# Fitting a nanobody to a helix and its neighboring loop

The surface this nanobody covers is a short stretch of helix and the loop that follows it. The helix offers an aspartate, an arginine and a leucine among small alanines, while the loop presents serines, valines and accessible backbone. Both belong to our target, a Rho termination factor N-terminal domain-containing protein from Sphingomonas.

Target sequence: MKKIYLIGAAMVGTKLRYPSDGVIETSPEQADDLVKAGLARVDDLDSLKVDELRAIALAESVSVGPAVLKDDLIAAIRARRQNKA

Starting nanobody: QVQLVETGGGLVQAGGSLRLSCVASGGTLTLLQDGWFRQAPGKERDFVAGIFLDDGATYYQDSVKGRFTISRDNAKNTVYLQMNSLKPEDTAVYYCKANYQISPGSKDYLDVWGRGTLVTVSS

The two are predicted to dock like this:
Amino acid sequence: MKKIYLIGAAMVGTKLRYPSDGVIETSPEQADDLVKAGLARVDDLDSLKVDELRAIALAESVSVGPAVLKDDLIAAIRARRQNKA
Amino acid sequence: QVQLVETGGGLVQAGGSLRLSCVASGGTLTLLQDGWFRQAPGKERDFVAGIFLDDGATYYQDSVKGRFTISRDNAKNTVYLQMNSLKPEDTAVYYCKANYQISPGSKDYLDVWGRGTLVTVSS
């Protein structure tokens, strides 16, 4: 199973899904197809280091307070991605 | 209210350098982070470089690593972008952004954007 997030509305399996659905787990094959089509991106946040997450937060305009824990940083990034639709 | 004003844009030959400045004025909010973004014609605004105020850590888009440097002078409320080895693909309007905490311990944040400064890199 692979974690993705949608950029716009897309069929995932037999269901129409939306960016507001947040993180979606699907087969690696379907994840690759959606990414190649420009409909989704991989969510690999759990595997990243804090420095990499801080870079993503800056790049995606995610507001984070000082001394934030890794899990809080991941949650903030995911919340921003859900609301960007 | 906080205002950001960028300066230092202009026309430069490929391989040249420019230094952008962004001066913040008009407020006492706690600054959390500064950043530079750019927007080329017909494209979305893209991240260039950022700095966190808590530890001074800096981060860069891969395409500018080693060529661009973000820095900050806290006494002057100014963030800089030193751009070296400029390429035509660096042509864009450059915007500074500041992210503030509205009150201590609050999750209320404020993003402020500058008006932008044009950088044109000729081949």

Every structure and binding effect described here is computed rather than measured. Residues are numbered sequentially along each chain, without an antibody numbering scheme.

In the starting model, the binder's CDR2 loop faces the helix. Its Asp54 and Asp55 form salt bridges with target Arg54, while its Phe52 and Tyr59 lie against target Arg54 and Leu58. Binder Gln33 in CDR1 and Phe47 in the framework also meet that leucine. From CDR3, Asn99 and Tyr109 reach the target loop around Ser63. This design is our first lead, and each variant is built on the current lead and compared with it.

## 1. Phe52→Leu + Asn99→Tyr

Q: Would the nanobody bind better or worse after Phe52→Leu + Asn99→Tyr?

A: Worse, according to the prediction. Leu52 still meets target Arg54 and Leu58 but no longer reaches Val64. Tyr99 rests against target Ser63 without the asparagine's hydrogen bond, and binder Tyr59 and Tyr109 each lose a hydrogen bond too. Either substitution could be responsible, and neither is kept.

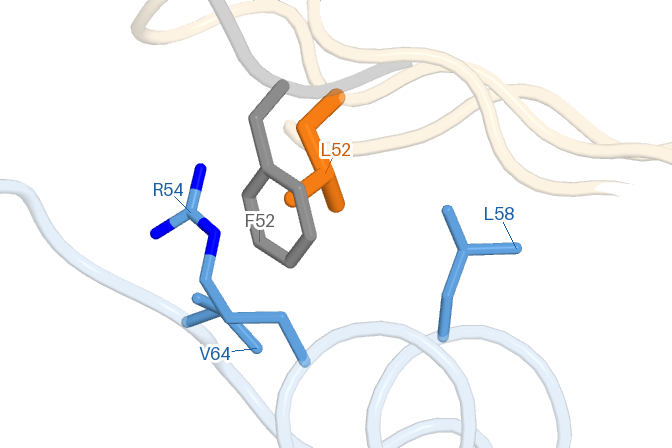
Phe52→Leu, with the old side chain in gray, the new one in orange, and target Arg54, Leu58 and Val64 in blue. Throughout, dashed lines are the polar contacts of just the one model drawn; the text follows the consensus of the predictions, so the two can differ.

## 2. Gly50→Trp

Q: Would you expect Gly50→Trp to help this binder engage the target?

A: No, it is predicted to hinder engagement severely. Gly50 in CDR2 just brushes target Leu58, and with tryptophan there the binder has no reliable placement. Glycine has no side chain, so a large ring may simply not fit.

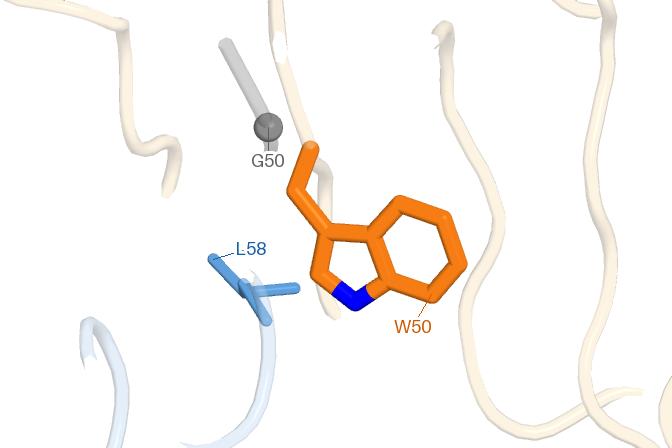
Gly50→Trp beside target Leu58.

## 3. Leu32→Phe + Phe52→Val

Q: Is Leu32→Phe + Phe52→Val an upgrade?

A: No, it is a predicted downgrade. In CDR1, Leu32 only grazes target Val64 and Pro66, whereas Phe32 lies along Ser61, Val62 and Ser63. Val52, however, retains just a faint touch on target Arg54. The binder shifts, gaining some helix contacts through Gln33 and Phe37 but losing both salt bridges to that arginine. The new contacts apparently cannot cover the losses.

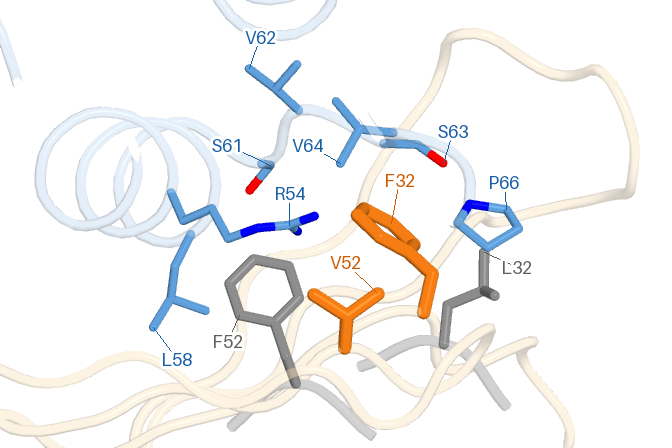
Phe52→Val + Leu32→Phe among target residues including Arg54, Leu58, Ser63 and Val64.

## 4. Tyr59→Lys + Asp111→Asn

Q: Does the Tyr59→Lys + Asp111→Asn variant bind more tightly than the current lead?

A: No, predicted binding is far weaker. Tyr59 normally spans target Asp51, Arg54, Ala55 and Leu58, hydrogen bonding to the first two, while Asp111 in CDR3 skims the target loop. The variant yields no trustworthy complex. Trading a broad ring for a positive charge near an arginine is a plausible cause, though this pair cannot establish it.

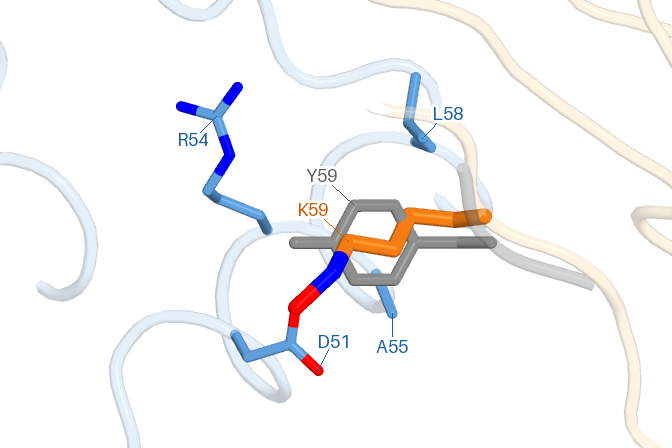
Tyr59→Lys with target Asp51, Arg54, Ala55 and Leu58.

## 5. Asp111→Ser

Q: Would Asp111→Ser hurt the binder's grip on the target?

A: No, it improves the modelled grip. Where the aspartate hardly engages target Ser61 and Ser63, serine makes a hydrogen bond to Ser63. Binder Lys97 and Asp54 gain hydrogen bonds to the target backbone at Ser61 and Ala67, respectively, and Gln33 settles against target Val64. A small, neutral hydroxyl may suit this uncharged loop better than a carboxylate, which is costly to pull out of water. This variant becomes the current lead.

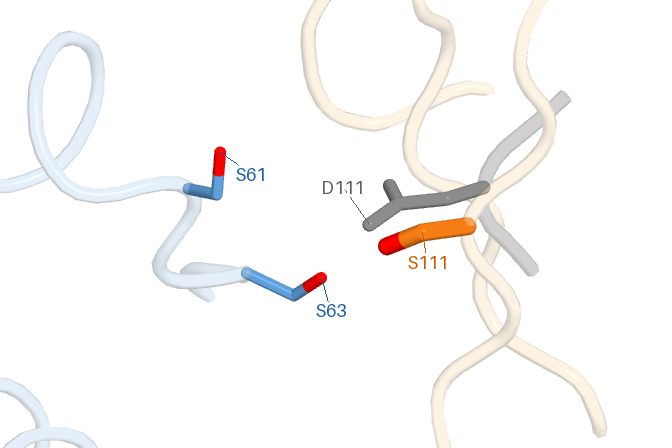
Asp111→Ser near target Ser61 and Ser63.

## 6. Gly50→Ile

Q: Does Gly50→Ile compromise binding relative to the current lead?

A: Yes, it badly compromises predicted binding. The glycine's light contact with target Leu58 gives way to a complex with no dependable arrangement. Isoleucine is smaller than tryptophan and usually a good partner for leucine, which suggests that the obstacle is lack of room.

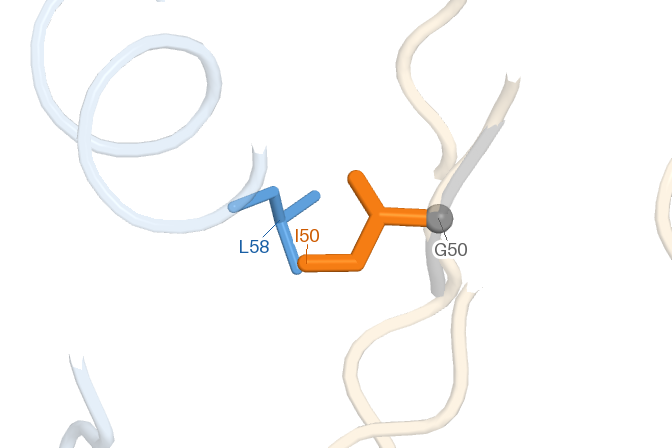
Gly50→Ile beside target Leu58, with the variant overlaid on the earlier design's pose.

## 7. Ile51→Thr + Asp55→Glu

Q: Would binding be better or worse after Ile51→Thr + Asp55→Glu?

A: Much worse, the model suggests. In the current lead, Ile51 scarcely meets target Leu58 and Asp55 pairs with target Arg54. Glutamate keeps the charge but extends its reach, and threonine might alter how CDR2 is supported. With no convincing bound structure, both explanations remain guesses.

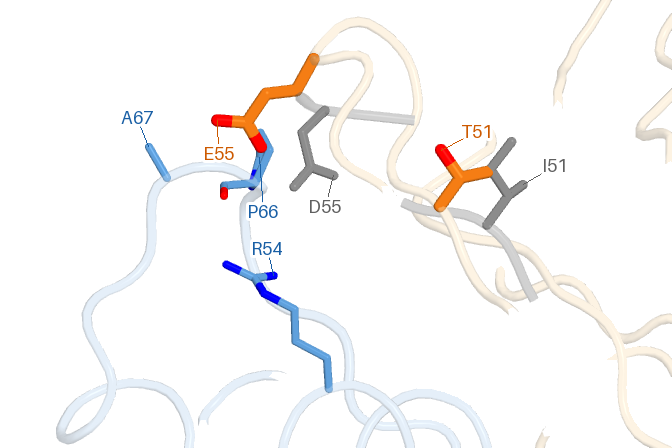
Asp55→Glu + Ile51→Thr with target Arg54, Pro66 and Ala67.

## 8. Tyr59→Leu

Q: Would you expect Tyr59→Leu to help the nanobody engage?

A: No, it is expected to be a major hindrance, and the binder finds no clear position. Leucine remains hydrophobic, but its side chain cannot reproduce the tyrosine's hydrogen bonds to target Asp51 and Arg54 or lay a flat face along the helix. Either loss could matter.

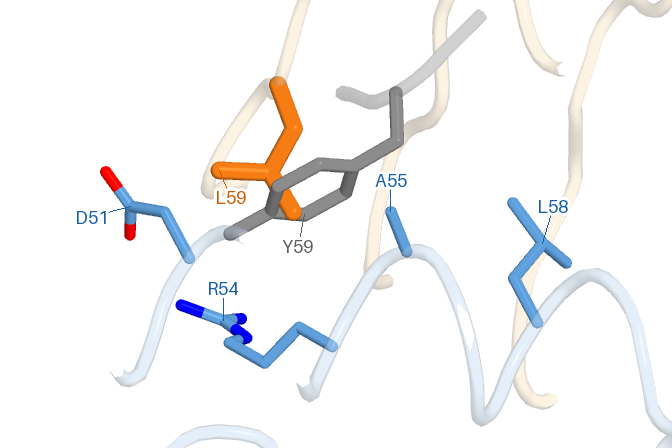
Tyr59→Leu alongside target Asp51, Arg54, Ala55 and Leu58.

## 9. Gln33→Ile + Phe52→Ile

Q: Is Gln33→Ile + Phe52→Ile an upgrade?

A: No, it is a steep downgrade in the prediction. Both original residues contact target Leu58 and Val64, and Gln33 also hydrogen bonds to the Val64 backbone. The isoleucines remove an amide and an aromatic ring at once, and the resulting complex is too uncertain to show which is missed more.

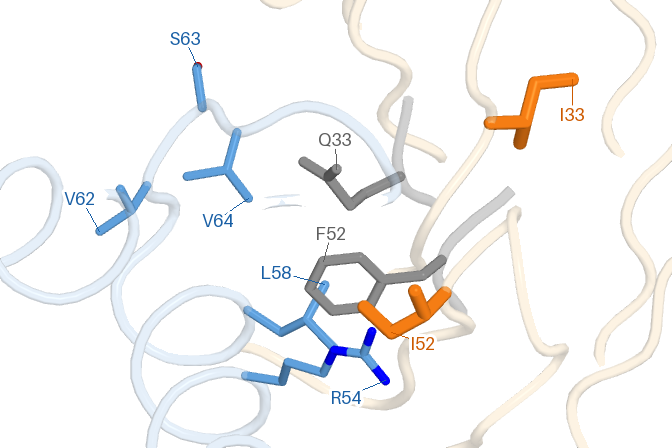
Phe52→Ile + Gln33→Ile with target Arg54, Leu58, Val62, Ser63 and Val64.

## 10. Tyr59→Val

Q: Does the Tyr59→Val variant hold the target more tightly than the current lead?

A: No, computed binding is much weaker. Valine touches target Asp51 and Arg54 but gives up both hydrogen bonds, along with the contacts to Ala55 and Leu58. The binder moves, and its framework Phe37 and Phe47 find new helix contacts while Gln33 lets go of target Val64. The tyrosine seems to help position the wider interface.

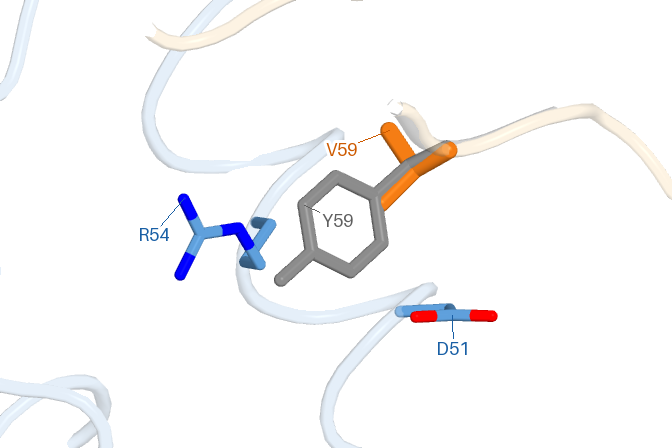
Tyr59→Val near target Asp51 and Arg54, with the old binder overlaid on the new pose.

## 11. Asn99→Ala

Q: Would Asn99→Ala hurt the binder's grip?

A: Yes, it is predicted to weaken it sharply. Asn99 rests against target Ser63, which alanine can hardly reach. Binder Gln33 moves its backbone hydrogen bond from target Val64 to Val62, and both Gln33 and Phe52 lose their packing against Val64. Shortening this side chain may unsettle how its neighbors meet the loop.

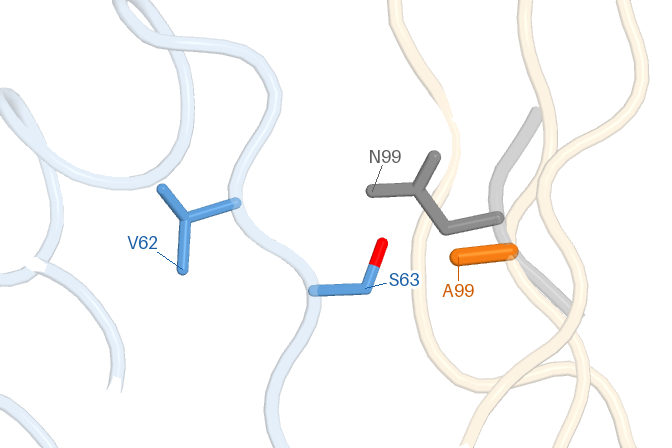
Asn99→Ala beside target Val62 and Ser63.

## 12. Lys97→Ser + Asn99→His

Q: Does Lys97→Ser + Asn99→His compromise binding?

A: No, it is a predicted improvement. Ser97 surrenders the lysine's hydrogen bonds to target Ser61, but His99 bonds to both Ser61 and Ser63 and lies against them and Val62. Binder Gln33 adds a hydrogen bond to the target Val62 backbone, and Phe37 meets target Ala59. There are other costs, including the hydrogen bonds from Ser111 to target Ser63 and from Asp54 to target Ala67.

Histidine's compact, polar ring seems well suited to bridging the serines, although its effect cannot be separated from that of Ser97. Both substitutions join Ser111 in the current lead.

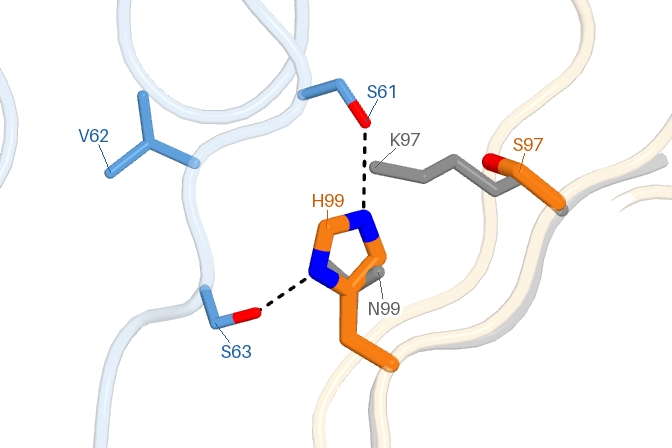
Asn99→His + Lys97→Ser with target Ser61, Val62 and Ser63.

## 13. Leu32→Phe + Tyr59→Gly

Q: Would the nanobody bind better or worse after Leu32→Phe + Tyr59→Gly?

A: Worse, as modelled. Gly59 reduces the tyrosine's network to a glancing contact with target Leu58. Phe32, meanwhile, covers the target loop from Ser63 to Pro66, much more than leucine does. That may explain why the setback is milder than with other Tyr59 replacements, but the lead has also changed since those variants. Neither substitution is kept.

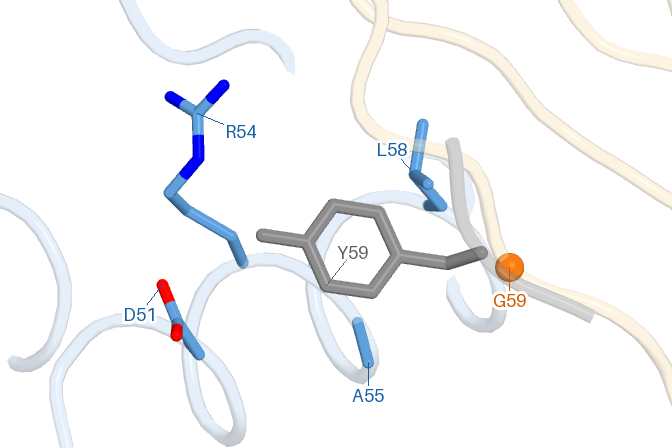
Tyr59→Gly with target Asp51, Arg54, Ala55 and Leu58.

## 14. Gln33→Arg

Q: Would you expect Gln33→Arg to help engagement?

A: No, predicted engagement suffers greatly, with no credible placement on the target. Gln33 sits against target Leu58 and hydrogen bonds to the backbone of Val62 and Val64. Its amide can both donate and accept hydrogen bonds, whereas arginine's longer, charged side chain only donates and probably fits poorly here.

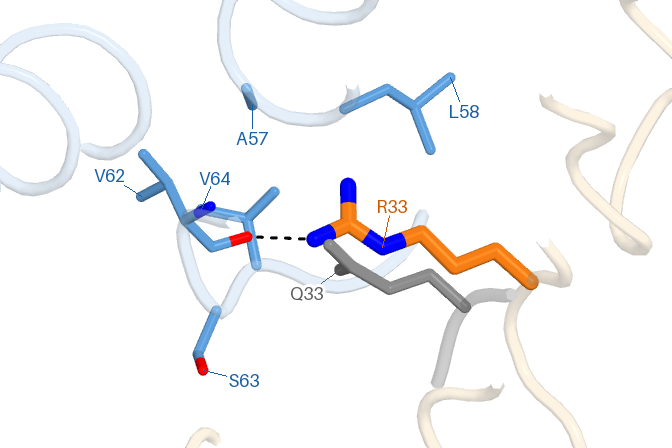
Gln33→Arg among target Ala57, Leu58, Val62, Ser63 and Val64.

## 15. Gly50→Trp + Asp54→Asn

Q: Is Gly50→Trp + Asp54→Asn an upgrade?

A: No, the prediction is a large downgrade, with no well-defined complex. The pair adds bulk near target Leu58 and neutralizes one salt-bridge partner of target Arg54. Tryptophan alone is already very damaging in the starting design, so this says little about the asparagine.

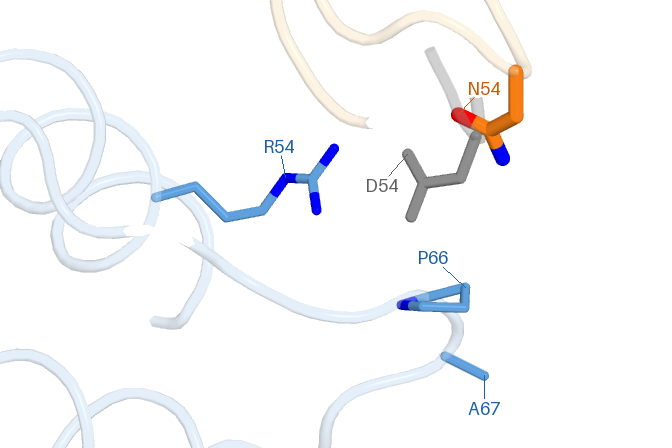
Asp54→Asn with target Arg54, Pro66 and Ala67, the variant superimposed on the earlier design's pose.

## 16. Gly50→Met + Ile51→Leu

Q: Does the Gly50→Met + Ile51→Leu variant bind more tightly than the current lead?

A: No, binding is expected to be far weaker. Both original residues only graze target Leu58, and the variant cannot be placed with confidence. Even flexible methionine may be too large for binder position 50, though Leu51 could contribute. The current lead stands.

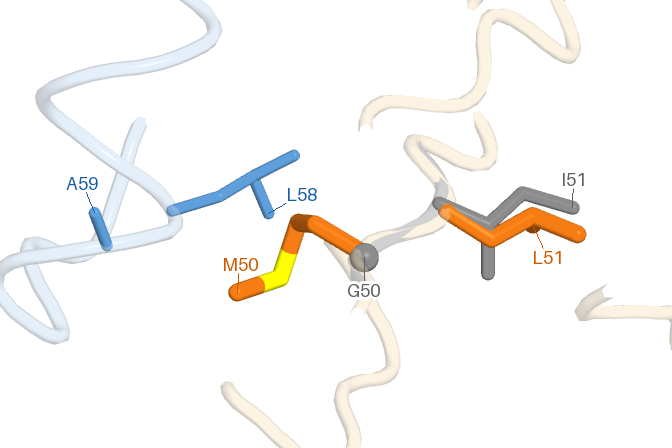
Gly50→Met + Ile51→Leu near target Leu58 and Ala59, the variant superimposed on the earlier design's pose.

## What this target wants from a binder

The best design carries Lys97→Ser + Asn99→His + Asp111→Ser, all in CDR3. It is predicted to bind far better than the start, with moderate confidence in the modelled interface.

Final sequence: QVQLVETGGGLVQAGGSLRLSCVASGGTLTLLQDGWFRQAPGKERDFVAGIFLDDGATYYQDSVKGRFTISRDNAKNTVYLQMNSLKPEDTAVYYCSAHYQISPGSKDYLSVWGRGTLVTVSS

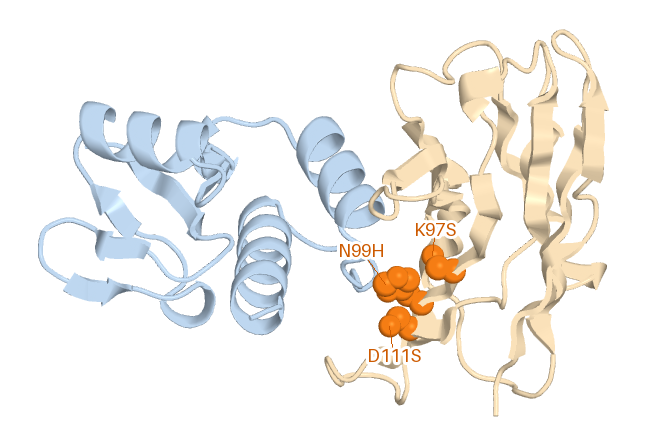
The final complex, with the target in pale blue, the binder in pale orange, and side chains that differ from the start as orange spheres.

Along the helix, the predictions favor aromatic side chains around target Leu58 and acidic partners for target Arg54. Binder Tyr59 has the clearest support, combining broad packing with hydrogen bonds, and every variant replacing it fares worse. Binder Phe52, Asp54 and Asp55 also look worth keeping, although they are only changed in paired substitutions. Framework Phe37 and Phe47 complete the hydrophobic cover.

Along the target loop, the predictions favor side chains that hydrogen bond to serines and backbone: an amide at binder position 33, a small neutral serine at 111, and histidine at 99 together with serine at 97. Binder Tyr109 adds a bond to the backbone of target Gly65.

The models argue against arginine at binder position 33, alanine at 99, aliphatic stand-ins for Tyr59, and bulk at 50. That glycine makes almost no contact, yet every variant that enlarges it fares far worse, so the space it leaves may be part of the fit.